# Nanobody variants against a bacterial IS200-like transposase domain

The target is a bacterial transposase IS200-like domain-containing protein.

Target sequence: MRKTRILQQGATYHVVAKSNRGEFILNSDEMKEMFLCILERAKKKFNFKLKHYCIMSNHIHLLIEPAPGTSLSKLMQWILSVFAIHFNKMFGLIGHVWYDRFKSKIIRSFQQLINTLQYISDNPVKAGICKESRNYAYSGLYEFKRKRYRLLNPEIYFLWLNLII

Starting nanobody, numbered sequentially along the chain: QVQLVESGGGLVQAGGSLRLSCTASGRTFSTYAMAWFRQAPGKERDRVSAISADGDSTWYHDSVKGRFTISRDNAKNTVYLQMNSLKPEDTAVYYCAAGQDDIDDDEEFYYYWGQGTQVTVSS

All structures and binding changes described here come from computation, and none is an experimental observation.

## CDR3 against the strands and helices

The first variant carries D101→N in the binder's CDR3, and computed binding goes down. D101 forms salt bridges with the target's K105 and R108, whereas the neutral asparagine only grazes target S109 and Q112. The binder's D102 takes over the bridge to K105, but its Q100 loses hydrogen bonds to target Q112 and T116. The cost may therefore include both the missing charge and a disturbed neighbor. The starting design remains the current lead.

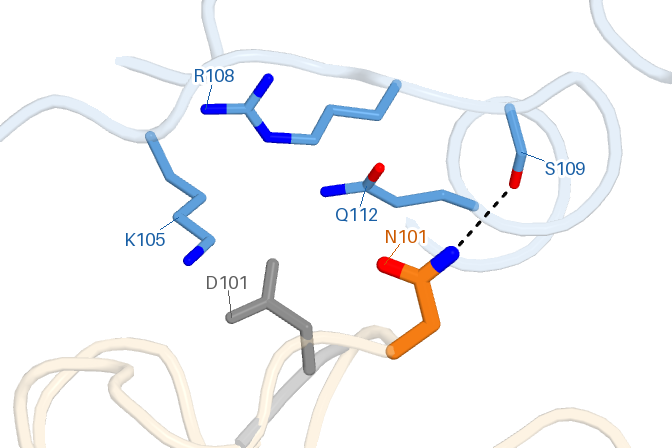
D101→N near target K105, R108, S109 and Q112, with the old side chain in gray, the new one in orange and target residues in blue. Each close-up shows one of several predicted models, with close polar atoms joined by dashes; the discussion ignores those that don't recur across predictions.

With Y111→I, also in CDR3, computed binding drops sharply. The tyrosine bridges a strand and a helix of the target, hydrogen-bonding to H14 and T116 and resting against both, as well as Y119. Isoleucine is shorter and has neither ring nor hydroxyl, so it probably cannot span this site. The variant cannot be placed reliably on the target.

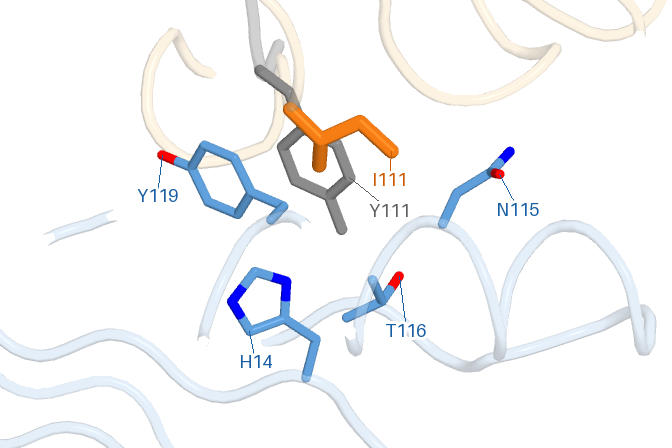
Y111→I with target H14, N115, T116 and Y119.

The CDR3 replacement F109→Q also sends computed binding far down. The phenylalanine lies across the target's strands, touching H14, V16, K103, S104 and K105. Lysines have long hydrocarbon stems, so even this charged patch can suit a nonpolar ring. A flexible, polar glutamine is likely a poor substitute, and no dependable complex emerges.

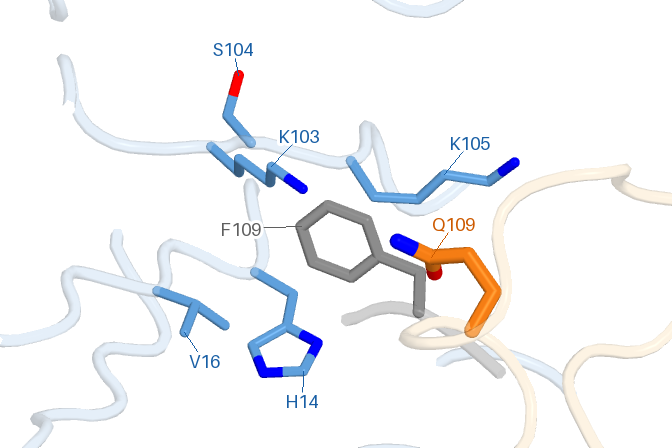
F109→Q with target H14, V16, K103, S104 and K105.

Next comes Y32→A/D104→L/Y111→A/Y112→G, for which computed binding falls steeply, leaving no trustworthy pose. Y32 in CDR1 normally leans on target N115, while the binder's D104 and Y112 only brush target K105 and K126, respectively. Removing the Y111 ring is a plausible cause, given the isoleucine result, but these simultaneous replacements cannot be judged separately. The current lead is still the starting design.

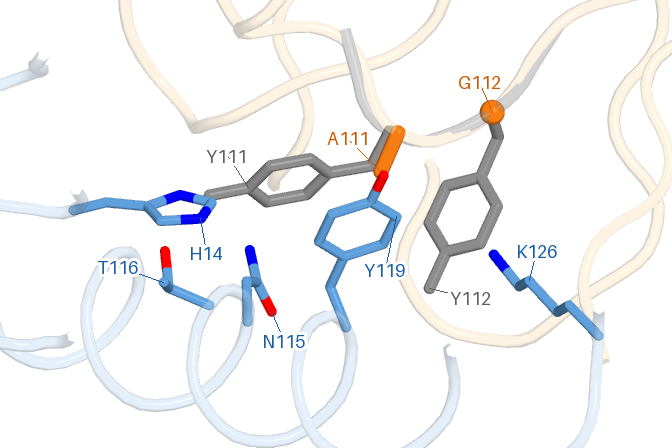
Y111→A and Y112→G, laid onto the earlier design's pose, with target H14, T116, Y119 and K126.

## CDR2 and the acidic stretch of CDR3

Computed binding goes up with A53→P/Q100→N/D104→E/E108→D. Position 53, in CDR2, has no lasting contact with the target before or after, and E104 gives up the faint touch of D104 on target K105. N100 retains the amide of glutamine and all its interactions, including hydrogen bonds to target Q112, N115 and T116.

The clearest change is at binder position 108. Glutamate lies against target V16 and K18 and forms a salt bridge with K18. The shorter aspartate leaves V16 but pairs with both K18 and K103. That may help, although no replacement is tested alone. This variant becomes the current lead, with all four carried forward.

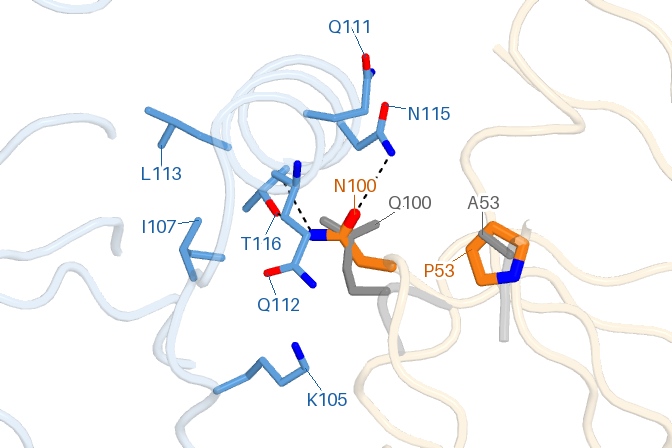
Q100→N and A53→P, with target residues including Q112, N115 and T116.

Adding I103→T in CDR3 raises computed binding again. Neither side chain holds a steady contact with the target, but the binder's D101 and E104 now settle against target K105. A smaller, more polar residue may let the loop present its acidic neighbors better. T103 joins the current lead.

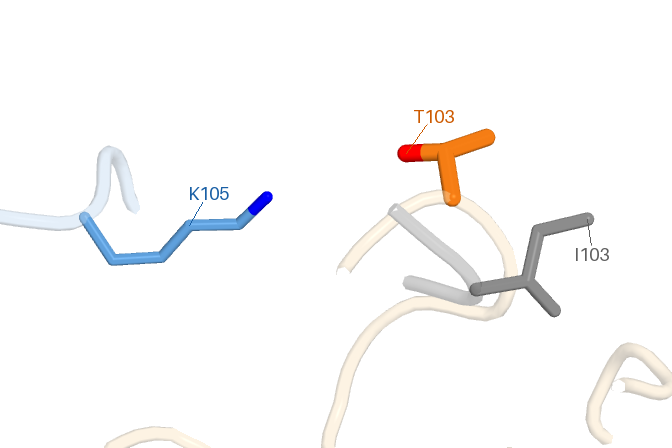
I103→T with target K105.

## CDR1 and CDR3 together

For T31→L/D106→S/Y111→F/Y112→V, computed binding goes down heavily, and the binder's position becomes uncertain. In the current lead, T31 of CDR1 touches target Q111 and hydrogen-bonds to N115, D106 forms a salt bridge with target K103, and Y112 rests on target Y119. The variant removes the hydroxyls of T31 and Y111, the charge of D106 and the ring of Y112. Any of these losses could contribute.

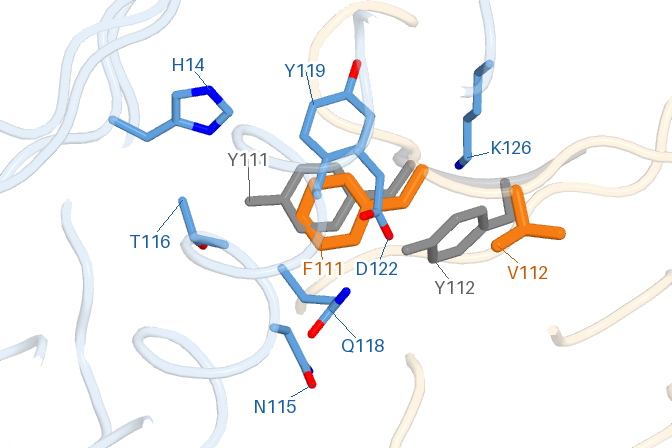
Y111→F and Y112→V with target H14, T116, Y119 and D122.

The combination T31→N/N100→L/E104→W/D106→T likewise brings a large fall in computed binding, with no credible docking arrangement. Leucine cannot make the side-chain hydrogen bonds that N100 offers the target's helix. Replacing E104 and D106 also removes the charges paired with target K105 and K103. The combined loss of polar partners is a likely explanation, and the current lead is unchanged.

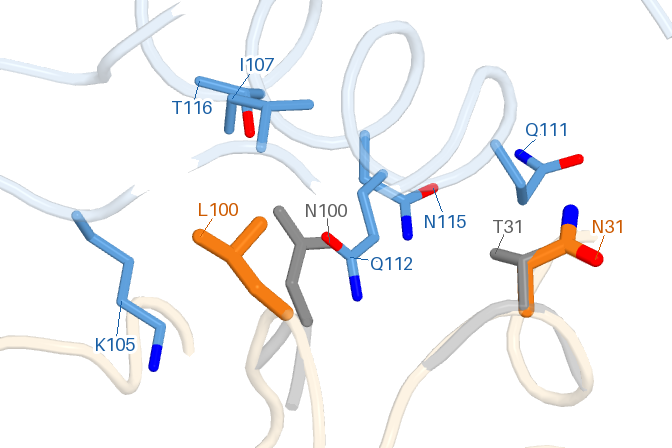
N100→L and T31→N, superposed on the earlier design's pose, with target Q111, Q112, N115 and T116.

## Binder positions 109, 100 and 110

F109→L lowers computed binding. Leucine still lies against target K103, S104 and K105, but it no longer reaches H14 or V16. Nonpolar character alone seems insufficient here: the breadth of the phenylalanine ring probably matters for covering the whole patch.

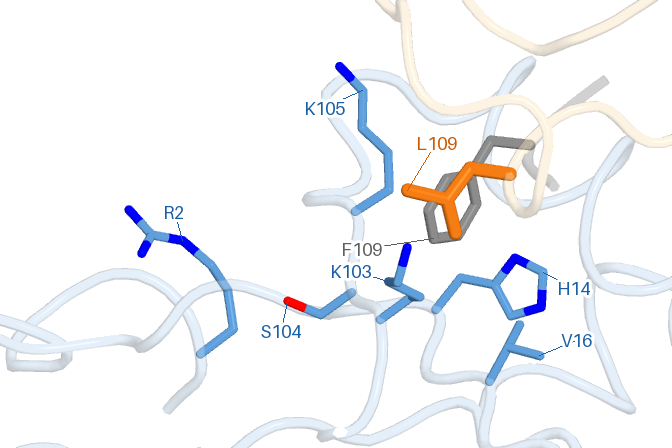
F109→L with target H14, V16, K103, S104 and K105.

Computed binding also goes down with N100→R. Arginine retains hydrogen bonding to target Q112 but loses N115 and T116, reaching instead to K105 and the backbone of I106. This puts its positive charge near target R108. The binder's D101 loses its hold on target K105 and its F109 loses S104, although its Y112 gains a hydrogen bond to target D122. A long, positive side chain appears ill suited to a site bordered by basic residues, and N100 stays.

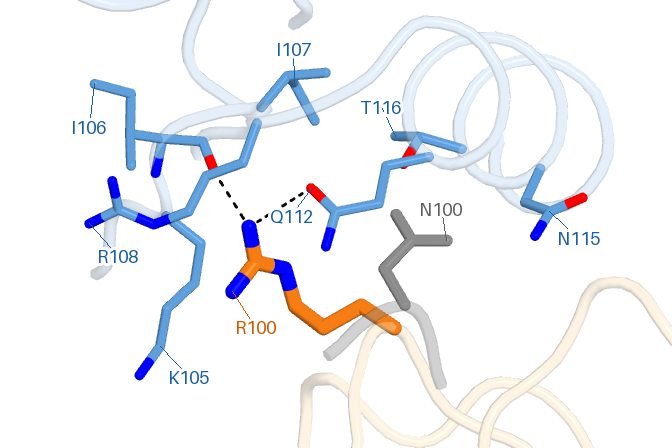
N100→R with target K105, I106, R108, Q112, N115 and T116.

With Y110→W, computed binding goes up. This CDR3 position makes no stable target contact with either ring. Elsewhere, the binder's Y112 gains a hydrogen bond to target D122, while its D101 loses its salt bridge and packing with K105. Both shifts also occur with N100→R, so these contacts do not by themselves explain the gain. Tryptophan may support the loop's shape between F109 and Y111, and it is carried into the current lead.

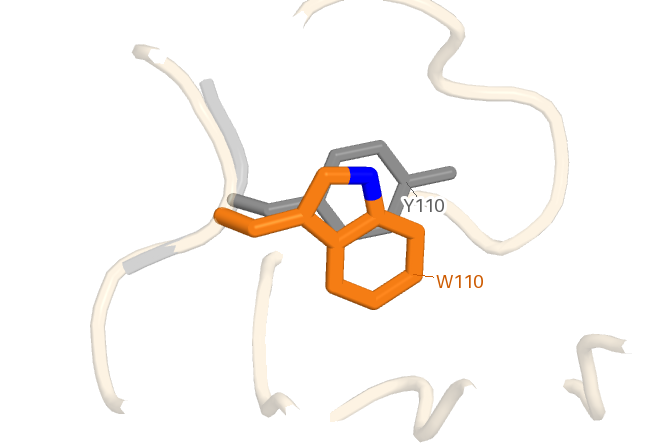
Y110→W, with no target residue close enough to be drawn.

F109→Q returns, now on the current lead, and computed binding again drops a long way. This time there is a pose to examine: glutamine touches only target K105. Other binder residues suffer too, as E104 stops packing against target K105, D106 stops packing against K103, and Y111 loses its hydrogen bond to H14. The phenylalanine thus seems to help seat the surrounding loop.

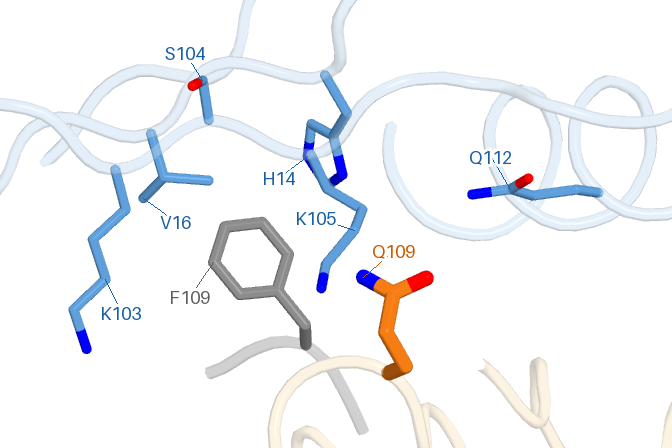
F109→Q with target H14, V16, K103, S104, K105 and Q112.

## The helix-facing side of the binder

Under S30→N/N100→S/D108→W/Y111→F, computed binding declines markedly. Position 30 in CDR1 stays clear of the target. S100 still touches target Q112 but makes none of the asparagine's hydrogen bonds. W108 lies against target V16, K18, Y99 and K103, at the price of the aspartate's salt bridges. F111 preserves the tyrosine's packing but loses its hydrogen bonds to target H14, T116 and K126.

The binder's D101 regains target K105, while its E104 no longer packs there. Overall, the result suggests that added nonpolar contact does not repay the lost polar interactions, though the share of each replacement is unknown.

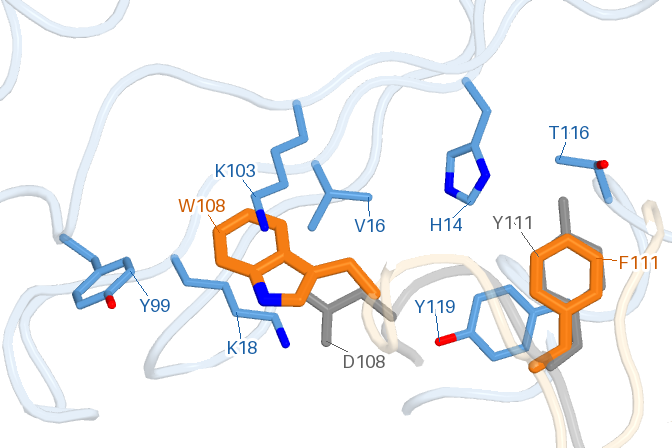
Y111→F and D108→W with target H14, V16, K18, Y99, K103, T116 and Y119.

S30→Y/N100→P/Y111→I/Y112→R produces a steep fall in computed binding and no well-defined complex. Proline has neither the side-chain amide nor the backbone NH of N100, and arginine displaces the tyrosine that meets target Y119 and D122. Y111→I was already very costly alone in the starting design, so this variant says little about its companions.

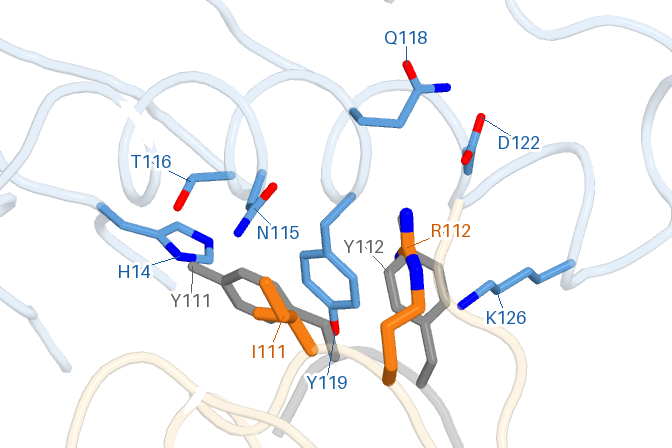
Y111→I and Y112→R with target H14, T116, Y119 and D122.

Computed binding goes far down for T31→D/G99→T/N100→D/E104→D, and its placement on the target is unresolved. Aspartate matches the size of N100, but its side chain cannot donate hydrogen bonds. The variant also puts a charge at binder position 31 beside neutral target Q111 and N115, shortens the acid facing target K105, and adds bulk at G99, a CDR3 residue with no steady contact. Extra negative charge may be unhelpful away from the target's lysines, but the causes cannot be separated.

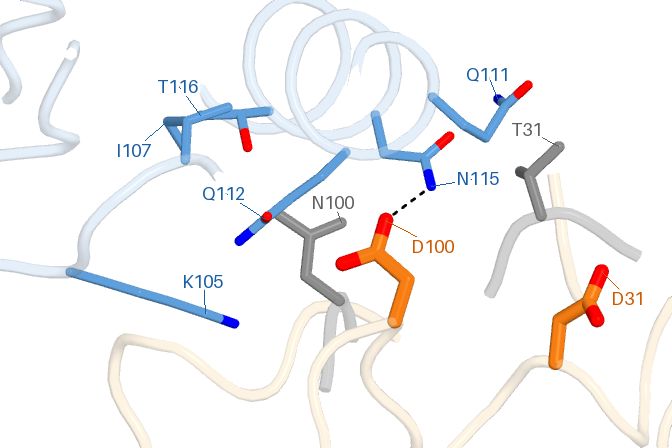
N100→D and T31→D with target Q111, Q112, N115 and T116.

With T31→V/Y32→W/N100→Y/Y112→N, computed binding sinks substantially, again without a convincing pose. The binder's T31, Y32 and N100 all converge on target N115. Removing a hydroxyl and introducing larger rings could crowd this helix while stripping its hydrogen bonds, and N112 lacks the ring that lies on target Y119. None of these replacements is kept.

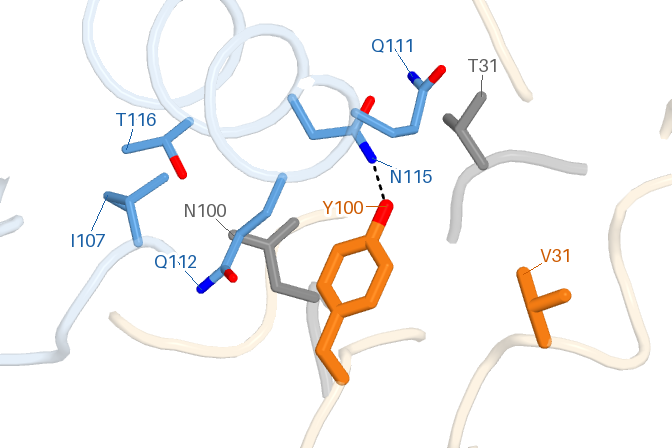
N100→Y and T31→V with target Q111, Q112, N115 and T116.

## The whole interface

The best design is the current lead, carrying A53→P/Q100→N/I103→T/D104→E/E108→D/Y110→W. Its computed binding is far above that of the starting nanobody, and its interface is predicted with confidence.

Final sequence: QVQLVESGGGLVQAGGSLRLSCTASGRTFSTYAMAWFRQAPGKERDRVSAISPDGDSTWYHDSVKGRFTISRDNAKNTVYLQMNSLKPEDTAVYYCAAGNDDTEDDEDFWYYWGQGTQVTVSS

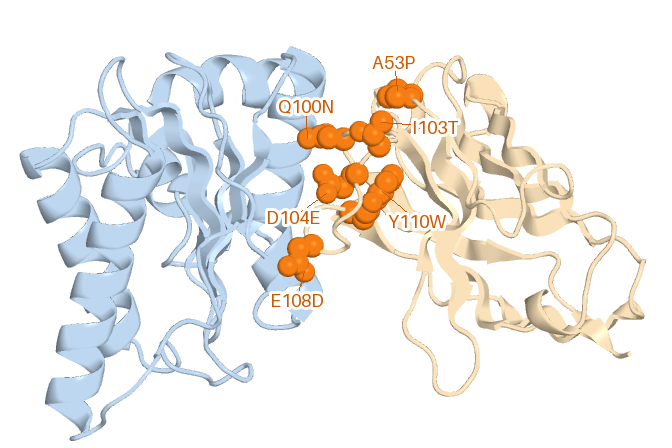
The final complex, with the target in pale blue, the binder in pale orange and side chains that differ from the start as orange spheres.

The predictions favor two aromatic anchors in the binder's CDR3: phenylalanine at 109, covering target H14, V16 and K103 to K105, and tyrosine at 111, linking target H14 to T116 and Y119. Along the target's helix, they favor a compact, neutral amide at binder position 100 to hydrogen-bond with Q112, N115 and T116. The binder's T31 and Y32 support this contact at N115, and its Y112 meets target Y119 and D122, though these three are changed only in combinations.

On the strands, the favored design pairs acids with lysines: binder E104 with target K105, D106 with K103, and D108 with both K18 and K103. Binder positions without direct contact also deserve attention, since T103 and W110 each raise computed binding.

The predictions argue against smaller or nonaromatic side chains at binder positions 109 and 111, arginine at 100, and neutralizing D101, at least in the starting loop. They also disfavor replacing several hydrogen-bonding or salt-bridging residues at once, unless the new side chains preserve that chemistry.